Designing a minibinder for a hookworm cystatin domain

A tryptophan, with its broad ring and hydrogen-bonding nitrogen, stands out on a loop of the target, a cystatin domain-containing protein from Ancylostoma ceylanicum. The binder is a helical minibinder of 88 residues. Every structure and outcome here comes from computation, not from measurement.

Target sequence: MRTLIAVLALCALTYTKNCPKMIKKITQRKIDNVNTVAFVTVTNATEKGKKKVYDLLYETYFDVNDKPAPRQWSVRRTITIECDRVKLRVGDDYFLGCKSENTDCKFVRPYGDLTTTENKLLKLQ

Starting binder: SRKEEAIERAVELLDEYPDNARRFIRRIIELLAESGLSEEQLHRYNRPLPQLRRMLDAANRAGDRRERRRRRRAFRARLREVFEENYN

Here is the predicted structure of the unmutated complex.
């Protein structure tokens, strides 16, 4: 009885799809729609059916919208992307915007494609 | 001082990885993580480190040696400034 209820509650928590967009431009609106923006490197990738599992090294986090960045620094996390619209490359760097650190992610932006306007928006210059 | 020692180590890392901004910044992150700084002190580097990465990438992409030297000089000045402002 209680074991079944606990299992159902855990299943409900794990059913949120993690399907970010690979975006061509970071805007203030996109930053406002997330709680964290992190600069990450992809160190490994594995496919399991429709899911893509990536090992990420989180190098830095940004304070966004007066919300504190996560306190952990230089951490490694696994992210599961549950859709076909995003494919990350091992060895590449990205800006990753999520409602949580590695779940409910809204956007991914390649570091190599950042424009001068985006650098200013992220205060990287 | 400890700050000046950290700056010296950062410059040594730049000489060790002159053309690889990703590896240089990774080593700077490791240096800071091992320095005994609190999490709040480390948060001060969240924007400066990507800035430094972009500056070093830009220096390494310069089309001629004079421009590359100029950009690397600006980078070293910014690197020192970042440590001067945030390392304690």
């Amino acid at each position: 009885m209680r074991t079944l209820i606990a299992v159902l509650a855990l299943c409900a928590l794990t059913y949120t799809k993690n399907c970010p967009k690979m975006i061509k431009k970071i805007t203030q609106r996109k930053i406002d729609n997330v709680n964290t923006v992190a600069f990450v490197t992809v160190t490994n990738a594995t496919e399991k059916g429709k899911k893509k599992v990536y090992d990420l090294l989180y190098e830095t986090y940004f304070d966004v919208n007066d919300k504190p960045a996560p306190r952990q620094w230089s951490v490694r996390r696994t992210i599961t992307i549950e859709c076909d619209r995003v494919k990350l490359r091992v060895g590449d760097d990205y800006f990753l915007g999520c409602k949580s650190e590695n779940t409910d992610c809204k956007f991914v932006r390649p570091y190599g494609d950042l424009t001068t306007t985006e650098n200013k928006l992220l205060k990287l210059q | 001082s400890r700050k000046e020692e950290a700056i010296e180590r950062a410059v040594e890392l730049l000489d060790e990885y002159p053309d690889n901004a990703r590896r240089f910044i990774r080593r700077i992150i490791e240096l800071l993580a091992e320095s005994g700084l609190s999490e709040e002190q480390l948060h001060r580097y969240n924007r400066p480190l990507p800035q430094l990465r972009r500056m070093l990438d830009a220096a390494n992409r310069a089309g001629d040696r004079r421009e590359r030297r100029r950009r690397r000089r600006a980078f070293r000045a910014r690197l020192r400034e970042v440590f001067e402002e945030n390392y304690n």

Substitutions always refer to the binder. Each variant is made from, and compared with, the working design, meaning the best so far. At first this is the starting binder, which has no reliably modelled position on the target.

Q: How would p.Asn46Ala + p.Pro50Ile, at two helix 3 positions with no known contacts, change the interaction with the target?

A: It would weaken it, according to the prediction. The variant cannot be placed reliably either, so no contacts explain the result.

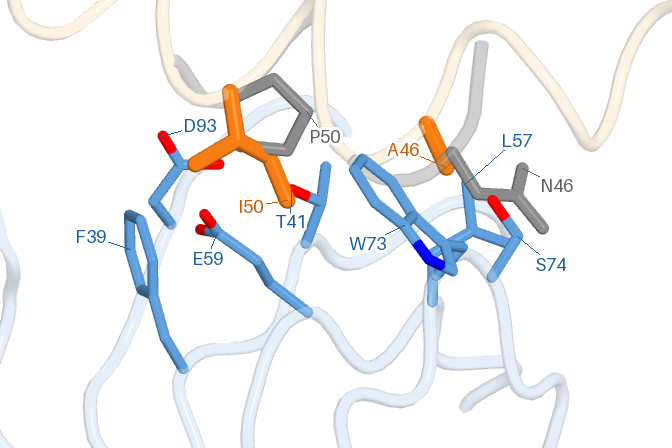
Close-up of p.Asn46Ala + p.Pro50Ile, with the old binder laid onto the new pose, old side chains gray, new ones orange and target residues, including Phe39, Glu59 and Trp73, blue. Each close-up shows one of several predicted models, with close polar atoms joined by dashes; some don't hold up in repeat predictions, and the text doesn't count them.

Q: If p.Pro50Asn + p.Gln51Asn, at helix 3 neighbors whose partners are unknown, were the only difference from the working design, would binding remain the same?

A: No, it is predicted to decrease. With these two short amides the docking stays uncertain, and so does the cause.

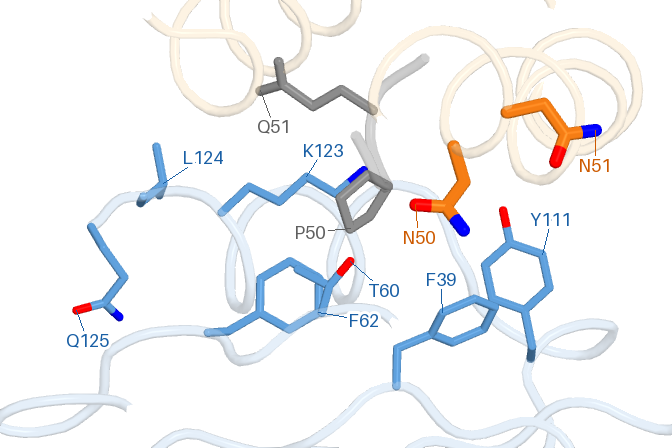
Close-up of p.Pro50Asn + p.Gln51Asn with target Phe39, Phe62 and Leu124.

Q: What consequence does p.Ile29Val, at a helix 2 position with no assigned contact, have for binding?

A: Predicted binding becomes weaker. Valine is one carbon smaller, but there is no dependable complex to show why that matters.

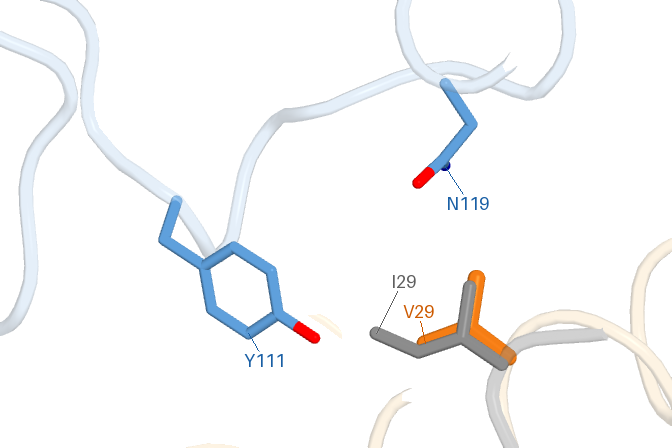
View of p.Ile29Val with target Tyr111 and Asn119, the old binder laid onto the new pose.

Q: Is p.Ile29Val + p.Ala33Glu, changing two helix 2 residues without established partners, worth pursuing for binding?

A: No, it is expected to bind worse. Its placement is also unresolved, leaving the roles of the smaller side chain and the added charge unclear.

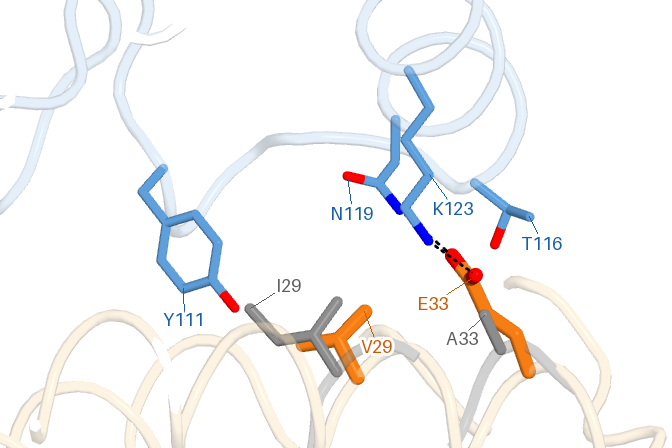
View of p.Ile29Val + p.Ala33Glu with target Tyr111, Asn119 and Lys123, the old binder laid onto the new pose.

Q: Is p.Ala33Glu + p.Arg54Ile, at positions in helices 2 and 3 with no defined contacts, a stronger or weaker binder than the working design?

A: Stronger, by prediction, and it becomes the working design. A credible complex appears, in which binder Glu33 forms a salt bridge with target Arg71 and lies against target Trp73, while binder Ile54 rests on target Tyr111. A charge pair and a nonpolar contact may together settle the binder, though neither substitution is tested alone.

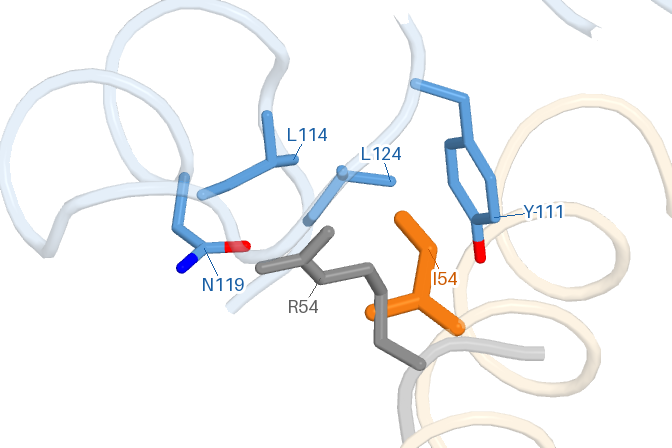
Close-up of p.Arg54Ile with target Tyr111, Leu114 and Leu124.

Q: Binder Asn46 hydrogen-bonds to target Trp73, and binder Ile54 touches target Tyr111. How would p.Asn46Arg + p.Ile54Gln change the interaction?

A: It would greatly weaken the modelled interaction, and the binder loses its defined position. Arginine may be too long to replace the small amide, or glutamine too polar for the ring it faces.

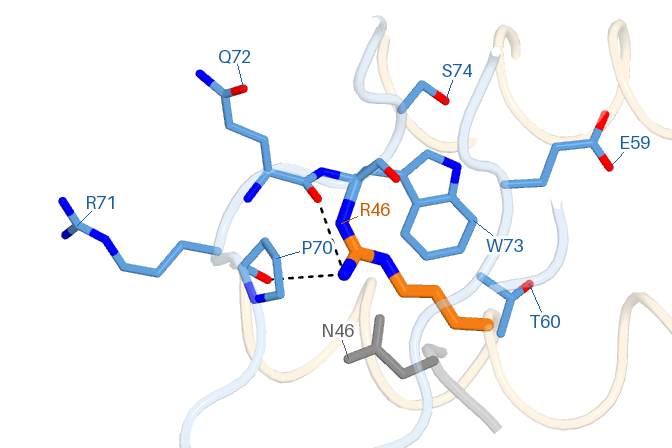
Close-up of p.Asn46Arg with target Thr60, Arg71 and Trp73.

Q: Binder Arg22, in helix 2, touches the target at Thr41, hydrogen-bonds to its Gly91 backbone and pairs with its Asp93. With p.Arg22Tyr as the only difference, would binding remain the same?

A: No, computed binding falls sharply, and no clear docking remains. Tyrosine cannot form a salt bridge, which suggests that arginine's charge and reach matter here.

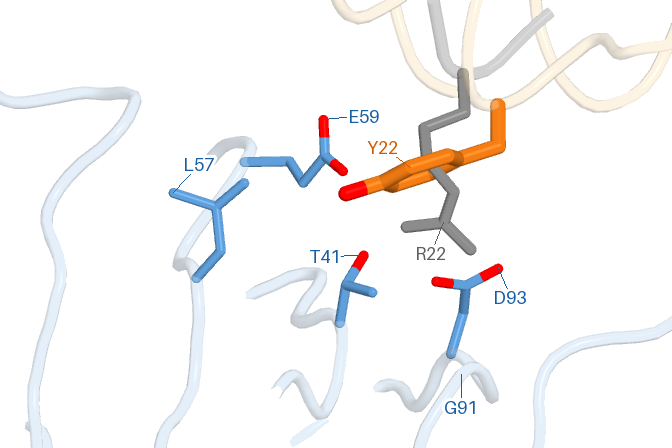
Close-up of p.Arg22Tyr with target Thr41, Gly91 and Asp93.

Q: Binder Arg53, in helix 3, lies against target Phe39 and forms salt bridges with target Glu59 and Asp93. What consequence does p.Arg53Leu have?

A: Binding is predicted to become much weaker, and the complex turns uncertain. Leucine offers nonpolar surface but cannot balance two acidic groups, which is probably the greater loss.

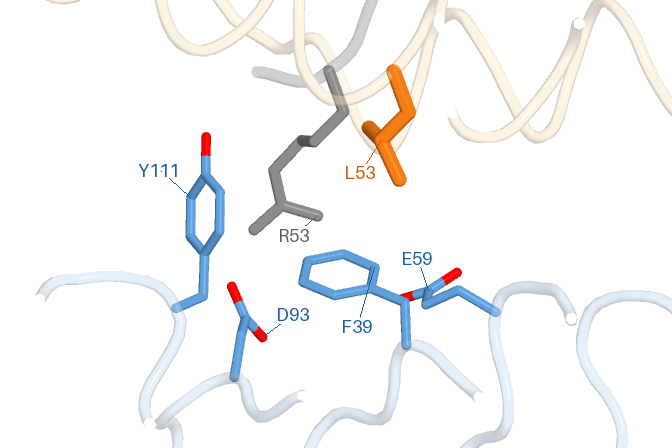
Close-up of p.Arg53Leu with target Phe39, Glu59 and Asp93.

Q: Binder Leu32 and Leu49 reach target Trp73 from helices 2 and 3. Is p.Leu32Met + p.Leu49Ala worth pursuing?

A: No, it is predicted to bind worse, with no settled placement. Alanine may leave a gap beside the ring, or flexible methionine may fit it less well than leucine.

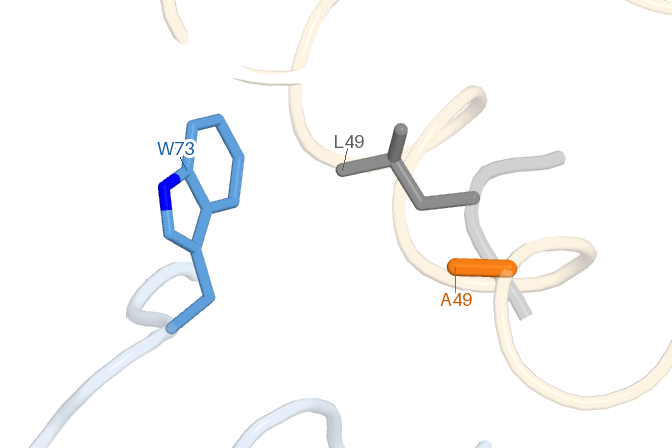
Close-up of p.Leu49Ala with target Trp73.

Q: Binder Asp57, in helix 3, touches and hydrogen-bonds to target Tyr111. Is p.Asp57Phe a stronger or weaker binder than the working design?

A: Weaker, in the prediction, and its position becomes doubtful. Although aromatic rings can stack, phenylalanine gives up the hydrogen bond and adds bulk, either of which could be responsible.

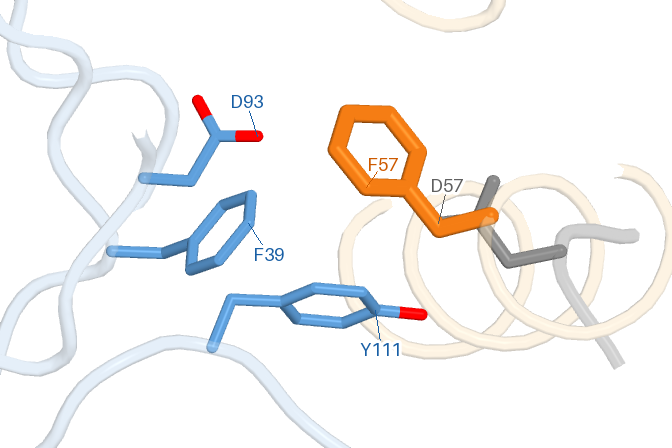
Close-up of p.Asp57Phe with target Phe39, Asp93 and Tyr111.

Q: Binder Glu33 meets target Arg71 and Trp73, while binder Gln51 hydrogen-bonds to the backbone of target Leu124. How would p.Glu33Thr + p.Gln51His change the interaction?

A: It is expected to weaken it, and no trustworthy complex emerges. Short, neutral threonine cannot keep the salt bridge, a plausible cause, though histidine may contribute.

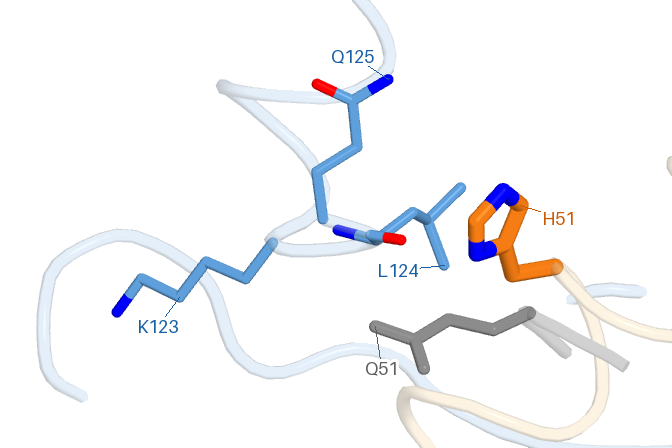
Close-up of p.Gln51His with target Lys123, Leu124 and Gln125.

Q: Binder Pro50 sits against target Thr60, Phe62 and Leu124. If p.Pro50Ile were the only difference, would binding remain the same?

A: No, predicted binding increases greatly, and this becomes the working design. Binder Ile50 keeps those partners and also reaches target Phe39 and Phe95. It probably fills this hydrophobic pocket better, and it supplies the backbone NH that proline lacks. The same substitution fared poorly earlier, but alongside p.Asn46Ala and in the starting binder.

Elsewhere, binder Ile25 and Ile29 now touch target Glu59, and binder Asn46 gains a hydrogen bond to the backbone of target Tyr61. Binder Gln51 loses its hydrogen bond, and binder Arg47 and Arg61 lose salt bridges to target Asp63 and Asp113, respectively.

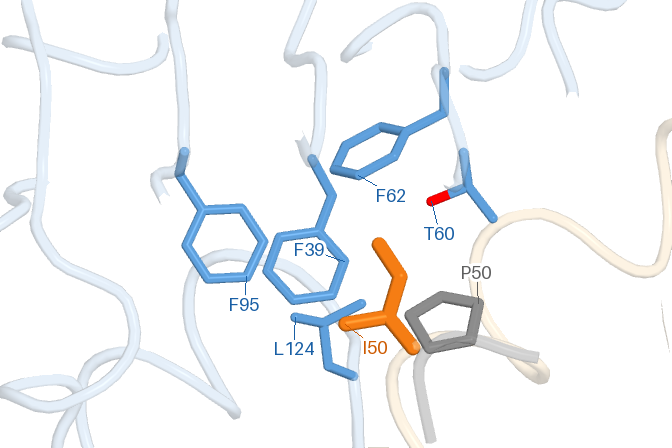
Close-up of p.Pro50Ile with target Phe39, Thr60, Phe62, Phe95 and Leu124.

Q: Binder Ile25, in helix 2, touches target Glu59, and binder Glu39, in helix 3, pairs with target Arg71. What consequence does p.Ile25Tyr + p.Glu39Gln have?

A: Modelled binding becomes much weaker. The tyrosine contacts target Phe39 and Glu59 and hydrogen-bonds to target Thr60, but the glutamine only grazes target Pro70 and Arg71. That arginine also loses its salt bridge with binder Glu33 and its contact with binder Leu42. A looser hold on this loop may outweigh the new contacts.

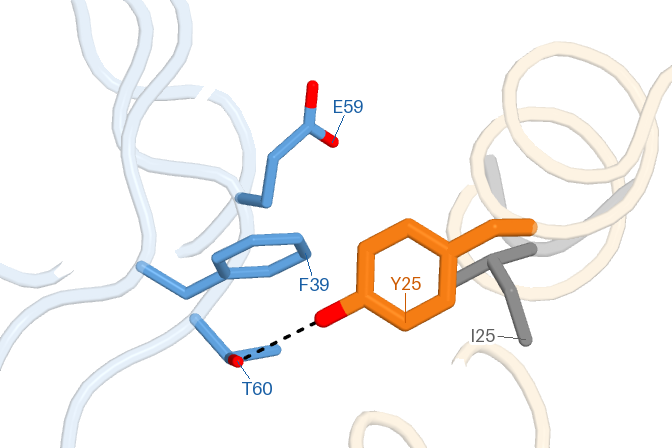
Close-up of p.Ile25Tyr with target Phe39, Glu59 and Thr60.

Q: In helix 3, binder Leu42 leans on target Arg71 and Trp73, and binder Asp57 touches and hydrogen-bonds to target Tyr111. Is p.Leu42Phe + p.Asp57Ser worth pursuing?

A: No, it is computed to bind far worse. Phenylalanine keeps leucine's partners, while serine keeps only the hydrogen bond. Binder Ile54 shifts from target Tyr111 to Leu114, binder Ile50 leaves target Phe39, and binder Glu39 loses its salt bridge. Although binder Arg61 regains target Asp113, the changed side-chain sizes seem to disturb the fit along the helix.

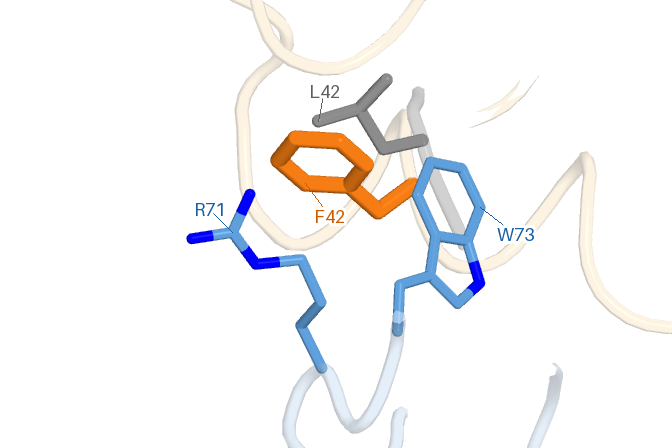
Close-up of p.Leu42Phe with target Arg71 and Trp73.

Q: Binder Ile28, in helix 2, and Glu40, in helix 3, make no lasting contact with the target. Is p.Ile28Val + p.Glu40Ala a stronger or weaker binder?

A: Neither; it is predicted to be about on par, and the working design stays. The replacements do not engage the target either, which likely explains the tolerance.

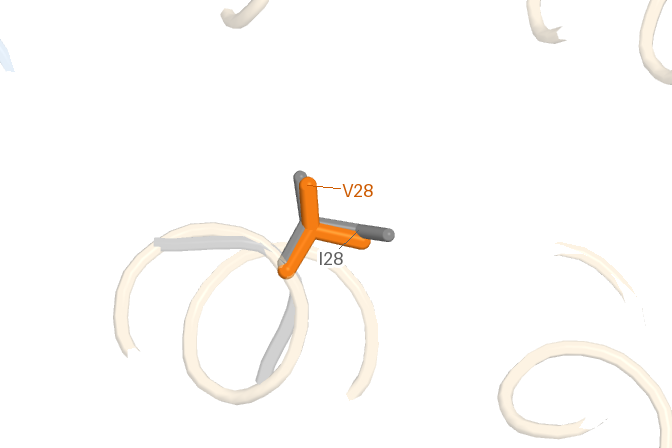
Close-up of p.Ile28Val, with no target residue near enough to draw.

Q: Binder Gln51 now rests against target Leu124 and Gln125. How would p.Gln51Gly change the interaction?

A: The prediction suggests little change, and the substitution is not kept. Glycine just brushes target Leu124, while binder Asn46 gains packing against target Tyr61. The glutamine's contacts appear dispensable, or are offset by that gain.

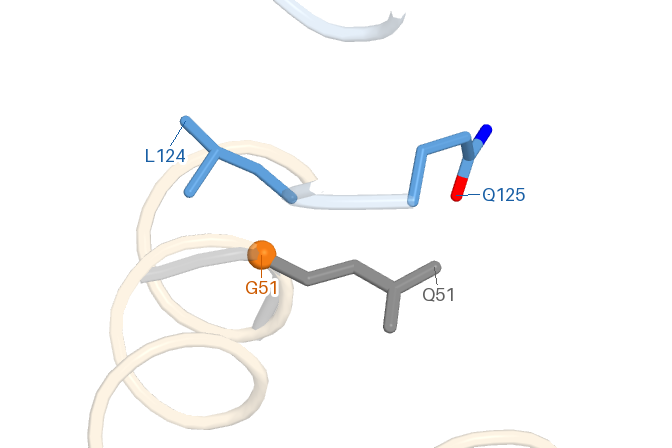
Close-up of p.Gln51Gly with target Leu124 and Gln125.

Q: Binder Leu42 touches target Arg71 and Trp73, and binder Asn46 hydrogen-bonds to the target's Trp73 and Tyr61 backbone. With p.Leu42Ile + p.Asn46Tyr as the only difference, would binding remain the same?

A: No, it is predicted to drop steeply. Isoleucine keeps only target Trp73. Tyrosine lies against both of asparagine's partners but hydrogen-bonds to the backbone of target Gln72 instead, and binder Glu39 loses its salt bridge. Extra bulk may be a poor trade for the original hydrogen bonds, though the isoleucine could share the blame.

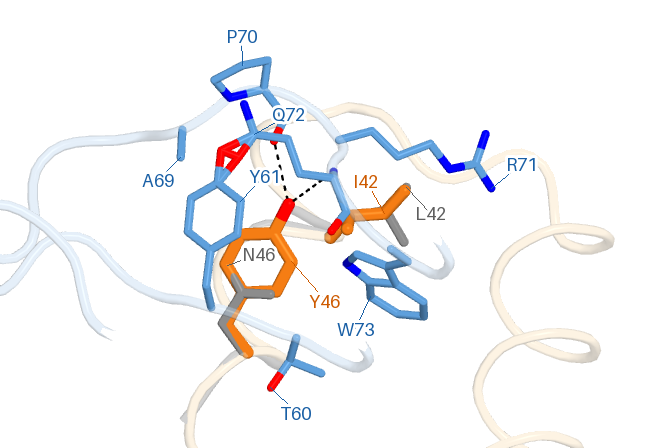
Close-up of p.Leu42Ile + p.Asn46Tyr with target Tyr61, Arg71, Gln72 and Trp73.

Q: Binder Ile50 occupies the pocket around target Phe39, Phe62 and Phe95, and binder Ile54 touches target Tyr111 and Leu124. What consequence does p.Ile50Phe + p.Ile54Glu have?

A: Expected binding becomes much weaker, and the binder can no longer be placed with assurance. Phenylalanine may overfill the pocket, and glutamate may put a charge against largely nonpolar surface; their effects cannot be separated.

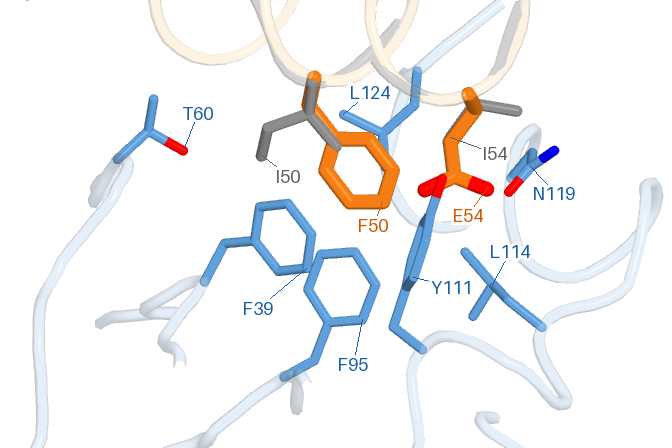
View of p.Ile50Phe + p.Ile54Glu with target Phe39, Phe95, Tyr111 and Leu124, the variant laid onto the earlier design's pose.

Q: Binder Asn46 hydrogen-bonds to target Tyr61 and Trp73, and binder Ile54 meets target Tyr111 and Leu124. Is p.Asn46His + p.Ile54Val a stronger or weaker binder?

A: Far weaker, as modelled. Valine keeps isoleucine's partners, whereas histidine touches target Thr60 and Trp73 without either hydrogen bond. Binder Glu33 and Glu39 both lose their salt bridges to target Arg71. This points toward the histidine, but does not clear the valine.

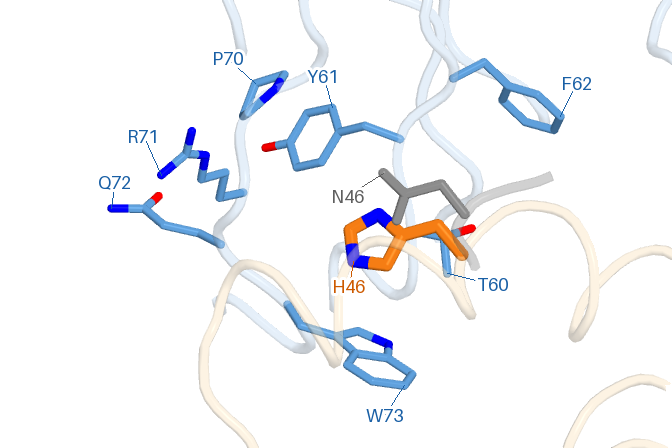
Close-up of p.Asn46His with target Thr60, Tyr61 and Trp73.

The best design overall carries p.Ala33Glu + p.Pro50Ile + p.Arg54Ile. It has a well-defined modelled interface and is predicted to bind far better than the starting binder.

Final binder: SRKEEAIERAVELLDEYPDNARRFIRRIIELLEESGLSEEQLHRYNRPLIQLRIMLDAANRAGDRRERRRRRRAFRARLREVFEENYN

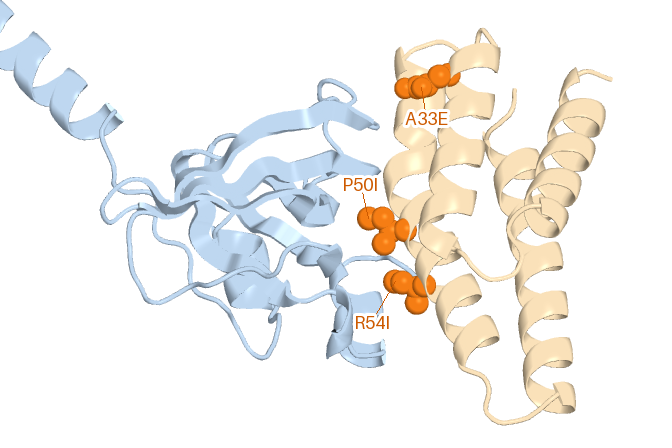
The whole final complex, with the target pale blue, the binder pale orange and side chains that differ from the start as orange spheres.

The predictions favor a binder that lays helices 2 and 3 across the target. Isoleucine at binder position 50, the only gain traced to a single substitution, suits the pocket of target Phe39, Thr60, Phe62, Phe95 and Leu124. Nearby, nonpolar Ile54 and hydrogen-bonding Asp57 of the binder hold target Tyr111. Target Trp73 is best met by aliphatic side chains at binder positions 29, 32, 42 and 49, with a small hydrogen-bonding asparagine at 46.

The predictions also favor matched charges: binder Arg22 and Arg53 toward the acidic patch of target Asp93 and Glu59, and binder Glu33 and Glu39 toward target Arg71. They argue against removing either arginine or putting phenylalanine at binder position 57. Less certainly, because the substitutions came in pairs, they disfavor neutralizing those binder glutamates, replacing Asn46, putting aromatic rings at 25, 42 or 50, or making 54 polar. Binder positions 28, 40 and 51 appear to tolerate smaller side chains.